# Side-chain replacements in a minibinder against a Gracilibacillus SLAP domain-containing protein

The target was a SLAP domain-containing protein from Gracilibacillus.

Target sequence: MQQLIFTEAWDRTISSQDRQRLETLFQQTKDTAHHDLSFTIVRIAVNHHNHLLVTVLIHNTSNQTIDLTCETIHLLSNKQFLSKLSITDPRLRLPTNTSMPWTFIFTDVTQPAEIDSSSMEMVTQA

Starting binder sequence: MVEEDYSPPSPPKREPNFKDGDISFYLYREGDEYVLEVSVELAGGEMRFRARGKTPEEAFEKMRRFFKREGYEVLLELLEEVARRVLQ

This is the structural model for those sequences.
């Protein structure tokens, strides 16, 4: 059975409003994965440094632990490449049947305020 | 009232007045104002909250109202502990 987990830092600091939103979205999306590893976009934001912040639920629906270190994450908008990110954070290791929220920061996106979150996808490189 | 920013981590410019794991509290002056800054190391980035006031107590009160309104329960508990230590 798929479970939603939080890292300690998330668990200690997430607002009640954001926790409820993540829980709702998790229940709506936990059974919709087409791949063992998938990403649900929760929201995007732009910080004061003009970086694009992408908050996702990462879903591992497989029967194995997935370690996202050394993976390359591709961010697409309207099916077109927007940016990529190599993961080095050791906390991005998901047990079997586990979903976890994460915020990725993309520093190289041009005009990030122009991007529509509904057109976004996040995938791993095959 | 309370500024929020989430960005890649940067080295701290100063020693925190209080630190509990990934959460740091800073109280400092900028010009004629006091700034209360709360920093959280989160998910490969750093979330920062800043409140400003003419007195430290004013900055703390603004942050208290914000954390309560938004439901940052753990941060609110730590804020009260920090206020006890710093505002004496």

All structures and changes in binding were predicted, not measured.

## 1. Position 40

The first mutant had arginine in place of binder Val40, a strand residue resting against target Thr13. On a quick computational pass, this seemed to hurt binding. No reliable pose emerged, but a long, charged side chain plausibly suited this small contact poorly.

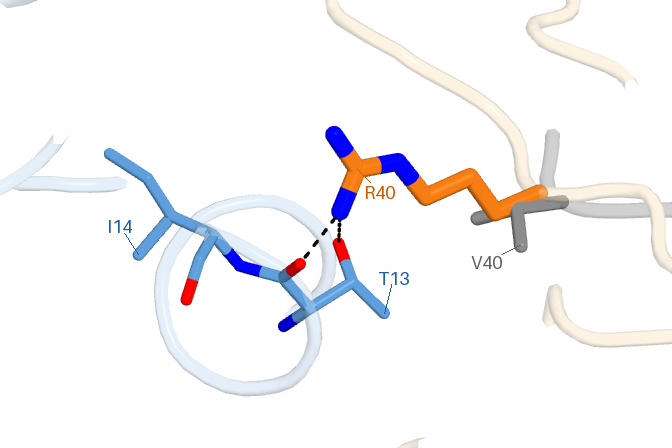
Arginine in place of Val40 near target Thr13 and Ile14, with the old side chain gray, the new orange and target residues blue. Only one of the repeated predictions is pictured each time, with dashes for its possible hydrogen bonds; the text counts only contacts that most of the models share.

## 2. Positions 20 and 44

Serine replaced binder Asp20, a strand residue salt-bridged to target Arg12, and valine replaced loop Gly44, which grazed target Asp89, Trp102 and Ile105. All told, the mutant was predicted to bind more weakly. Its pose was uncertain; either the lost charge or a stiffer loop could have been responsible.

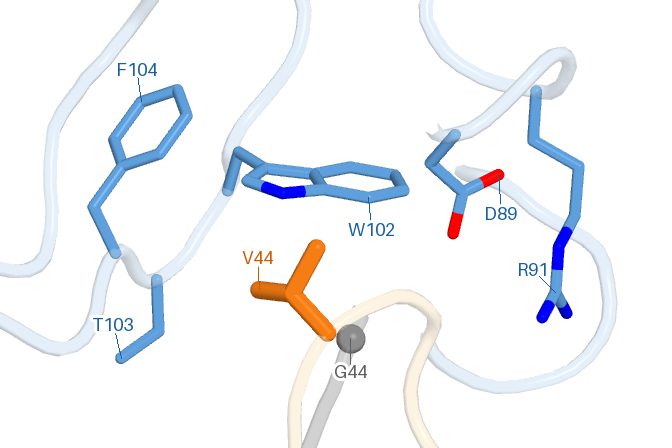
Valine in place of Gly44, with target Asp89, Arg91, Trp102, Thr103 and Phe104.

## 3. Position 74

Glutamine was put in place of binder Val74, a helix residue lying against target Arg12. Computed binding was essentially unaltered. Without a trustworthy pose, this was weak evidence that the position tolerated polarity, and valine stayed.

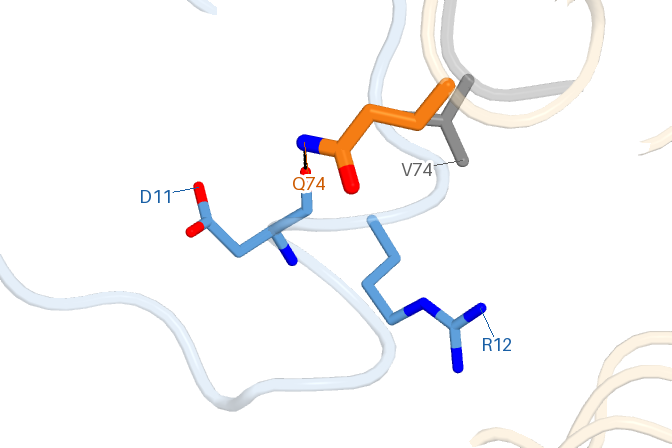
Glutamine in place of Val74, with target Asp11 and Arg12.

## 4. Positions 7 and 43

Aspartate replaced binder Ser7, a strand residue skimming target Asn47, His49 and Ile105, and glutamate replaced loop Ala43, which contacted target Trp102. Relative to the parent sequence, the predicted association hardly changed, and neither was kept. Asp7 hydrogen-bonded to target Asn47 and, through a backbone bond, His48; Glu43 bonded to target Trp10. The cost of stripping water from two carboxylates may have offset these bonds.

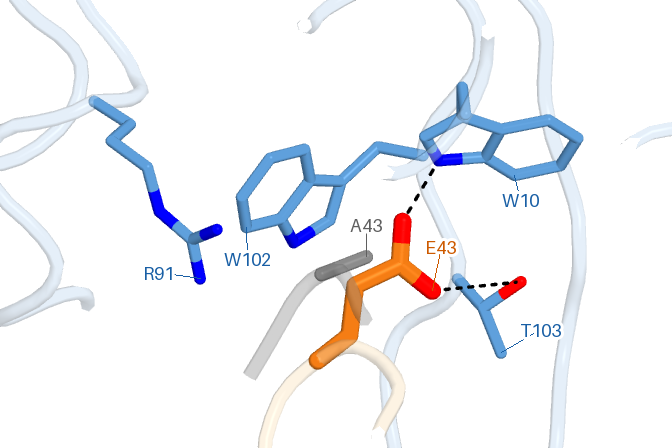
Glutamate in place of Ala43, with target Trp10, Arg91, Trp102 and Thr103.

## 5. Positions 23 and 41

This mutant carried glutamate in place of binder Ile23, which packed against target Thr13, and proline in place of Glu41, which brushed target Ala9. At first look, the pair seemed to hurt predicted binding. No dependable pose was found. Both sites lay in strands, which proline tends to disrupt, while glutamate may have spoiled a hydrophobic contact.

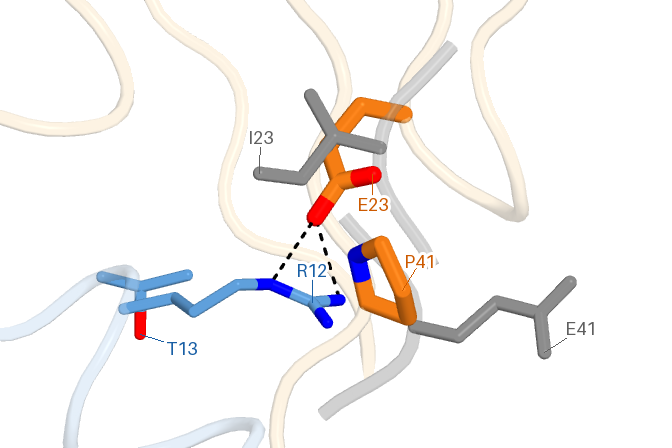
Glutamate in place of Ile23 and proline in place of Glu41, with target Arg12 and Thr13.

## 6. Position 41

Aspartate alone was put in place of binder Glu41, the strand residue just reaching target Ala9. Overall, the mutant was predicted to bind far more strongly and became the parent sequence. Asp41 formed a salt bridge with target Arg91, which binder Ala43 now also touched, although binder Tyr72 left target Thr13. The shorter side chain probably positioned the same charge better.

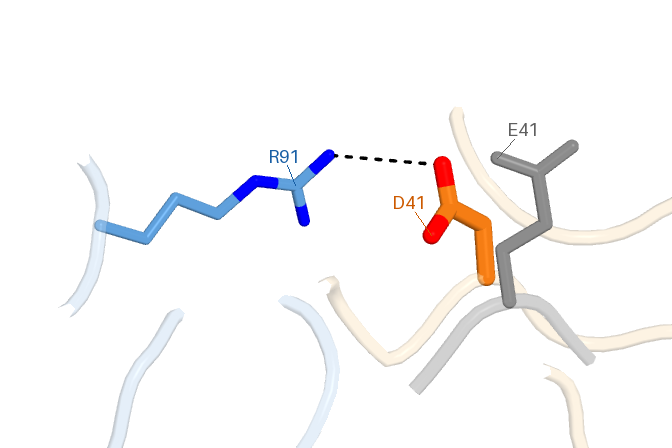
Aspartate in place of Glu41, with target Arg91.

## 7. Position 70

Aspartate replaced binder Glu70, a helix residue in marginal contact with target Ser15, Ser16 and Gln17. The computation gave tighter binding, and the replacement was carried forward. Asp70 made a backbone-to-backbone hydrogen bond with target Ser16, and binder Tyr72 regained target Thr13. This suggested a better-seated main chain rather than a charge effect.

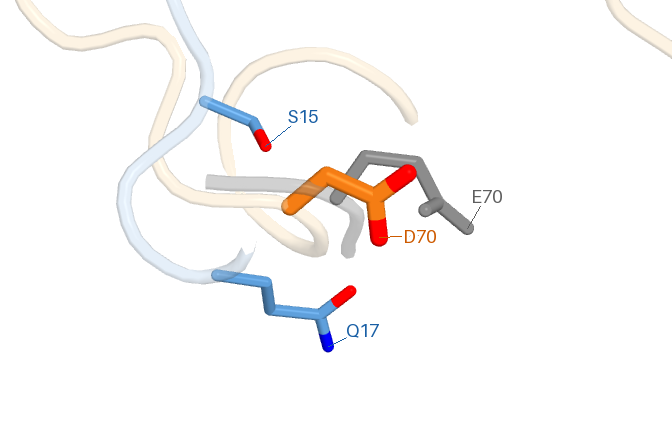
Aspartate in place of Glu70, with target Ser15 and Gln17.

## 8. Position 41

Serine was put in place of binder Asp41, the salt-bridge partner of target Arg91. Compared with the parent sequence, this greatly weakened the predicted association. Ser41 only grazed target Ala9 and Arg91. Together with the glutamate comparison, this implied that the site needed both negative charge and suitable reach.

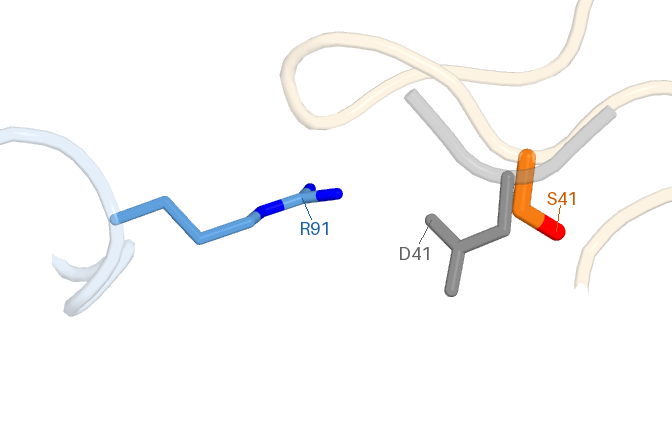
Serine in place of Asp41, with target Arg91.

## 9. Positions 22 and 75

Glutamate replaced binder loop residue Asp22, which touched target Ala9 and paired with Arg91, and proline replaced helix residue Leu75, which contacted target Thr13. A quick calculation suggested that the pair helped binding, and both entered the parent sequence. Glu22 kept Ala9 and switched its salt bridge to target Arg12, despite approaching the like-charged target Glu8. Pro75 retained Thr13. The new pairing or a stiffer backbone may have helped, but neither replacement was tested alone.

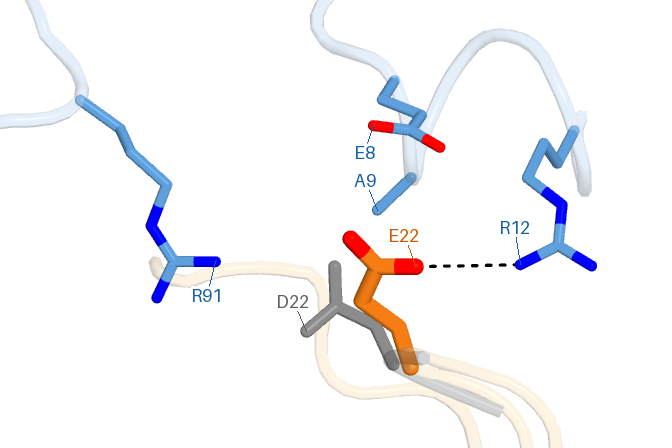
Glutamate in place of Asp22, with target Glu8, Ala9, Arg12 and Arg91.

## 10. Positions 7 and 40

Aspartate replaced binder Ser7, lightly touching target Asn47, His49 and Ile105, and serine replaced Val40, packed against target Thr13. Taken together, the mutant was expected to bind far more weakly. Asp7 hydrogen-bonded to Asn47 and Ser40 to Thr13, which gained binder Leu42 but lost binder Ile23. Since Asp7 had appeared in a neutral mutant, suspicion fell, without proof, on the loss of valine's nonpolar surface.

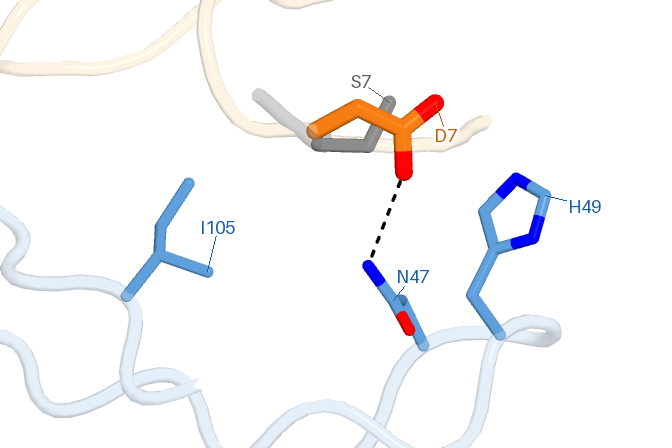
Aspartate in place of Ser7, with target Asn47, His49 and Ile105.

## 11. Position 4

Threonine was put in place of binder Glu4, a strand residue at the fringe of target His48. Computed binding was weaker. Thr4 made the same faint contact, so the contacts did not explain the result.

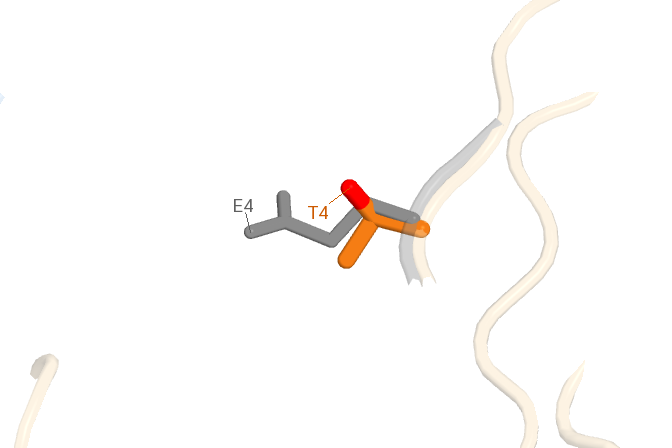
Threonine in place of Glu4, with no target residue close enough to be drawn.

## 12. Positions 20 and 43

Asparagine replaced binder Asp20, which held target Arg12 by a salt bridge and a backbone hydrogen bond, and lysine replaced Ala43, which lay against target Arg91 and Trp102. Relative to the parent sequence, the modelled association weakened sharply. No reliable pose was obtained. Both replacements made the binder more positive beside target arginines, a likely penalty.

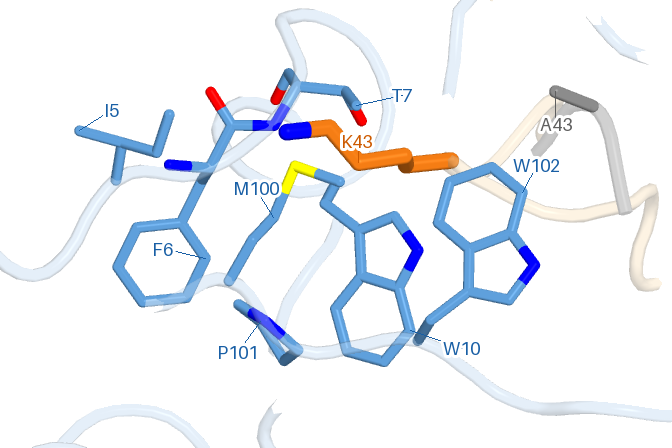
Lysine in place of Ala43, laid onto the parent's pose, with target Ile5, Phe6, Thr7, Trp10, Met100, Pro101 and Trp102.

## 13. Positions 71 and 74

Serine replaced binder loop residue Gly71, backbone-bonded to target Ser16, and tyrosine replaced Val74, beside target Arg12. On a quick pass, these seemed to hurt predicted binding badly. Tyr74 hydrogen-bonded to Arg12, and binder Ser71 and Glu73 to Ser16. However, binder Asp70 lost its Ser16 bond, and binder Tyr72 left target Thr13 and Ile14. Added bulk at either position may have displaced the loop.

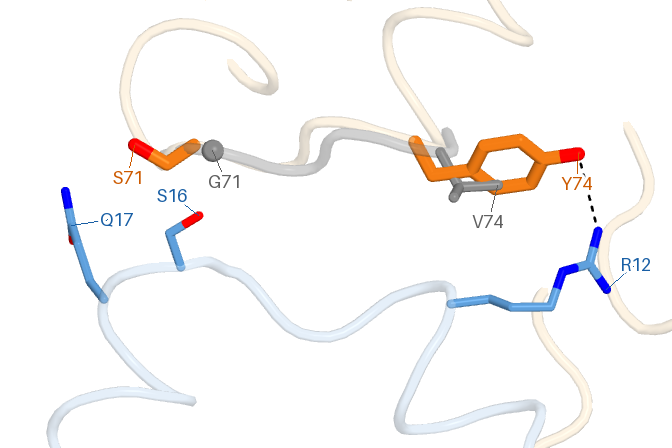
Serine in place of Gly71 and tyrosine in place of Val74, with target Arg12, Ser16 and Gln17.

## 14. Position 40

Leucine was put in place of binder Val40, against target Thr13. All told, the mutant was predicted to bind much more weakly. Leu40 still touched Thr13, but binder Leu42 shifted there from target Ala9, binder Pro75 lost Thr13, and binder Tyr6 lost target Ile105. Hydrophobicity apparently was not enough: the arginine, serine and leucine mutants all pointed to a need for valine's compact, branched shape.

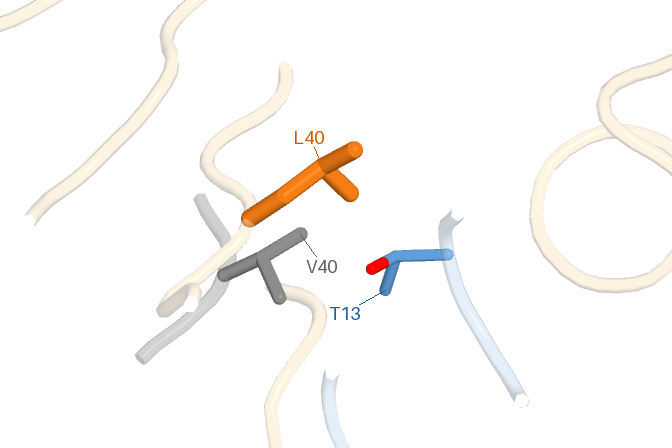
Leucine in place of Val40, with target Thr13.

## 15. Positions 6 and 43

Tryptophan replaced binder Tyr6, a strand residue with a backbone hydrogen bond to target Asn47 and packing against Leu53, Thr103 and Ile105. Threonine replaced binder Ala43, beside target Arg91 and Trp102. The calculation gave far weaker binding. Trp6 reached target Trp10 but lost Asn47 and Ile105. Thr43 hydrogen-bonded to Arg91, while binder Asp41 lost its salt bridge and Asp20 its backbone bond to target Arg12. The larger side chains may have traded well-placed contacts for poorer ones.

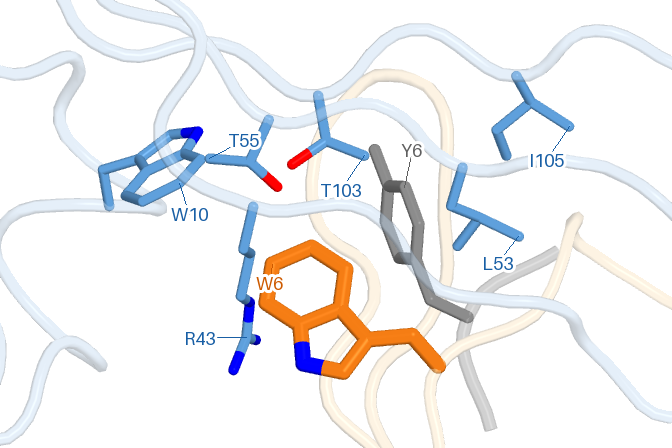
Tryptophan in place of Tyr6, with target Trp10, Arg43, Leu53, Thr55, Thr103 and Ile105.

## 16. Positions 3 and 6

Glutamine replaced binder Glu3, a strand residue against target His48, and arginine replaced Tyr6, which contacted target Asn47, Leu53, Thr103 and Ile105. Against the parent sequence, the predicted association weakened greatly. The pose was unresolved, but arginine probably suited this largely nonpolar patch poorly; a contribution from Gln3 could not be excluded.

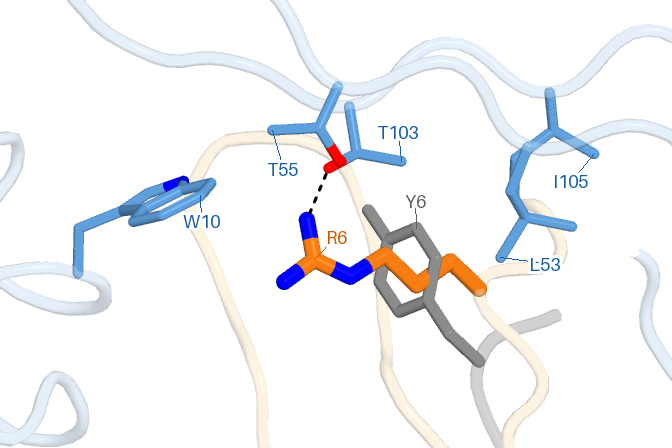
Arginine in place of Tyr6, with target Trp10, Leu53, Thr55, Thr103 and Ile105.

## What the predictions favored

The best design was the ninth mutant, carrying Glu22, Asp41, Asp70 and Pro75. It had a confidently modelled interface and was predicted to bind far more strongly than the starting binder.

Final binder sequence: MVEEDYSPPSPPKREPNFKDGEISFYLYREGDEYVLEVSVDLAGGEMRFRARGKTPEEAFEKMRRFFKRDGYEVPLELLEEVARRVLQ

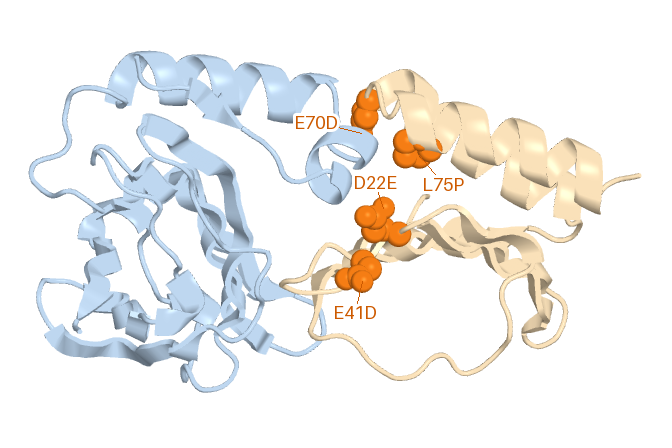
The final complex, with the target pale blue, the binder pale orange and side chains differing from the start as orange spheres.

The predictions favored acidic binder residues facing the target's arginines: most clearly Asp41 at Arg91, with Asp20 and Glu22 at Arg12. They favored nonpolar packing around target Thr13 by binder Ile23, Val40, Tyr72 and Pro75, with binder Leu42 covering target Ala9 and Trp10. Binder Tyr6 and Pro8 supplied rings for the target strand surface around Ile105, while binder Asp70 and Gly71 held target Ser16 through the backbone.

The predictions disfavored removing those acidic charges or changing the size or polarity of binder Val40. Less certainly, because the replacements came in pairs, they argued against substituting binder Tyr6, adding positive charge at binder position 43 or crowding the loop around binder Gly71. New hydrogen bonds did not pay when established packing or salt bridges were lost.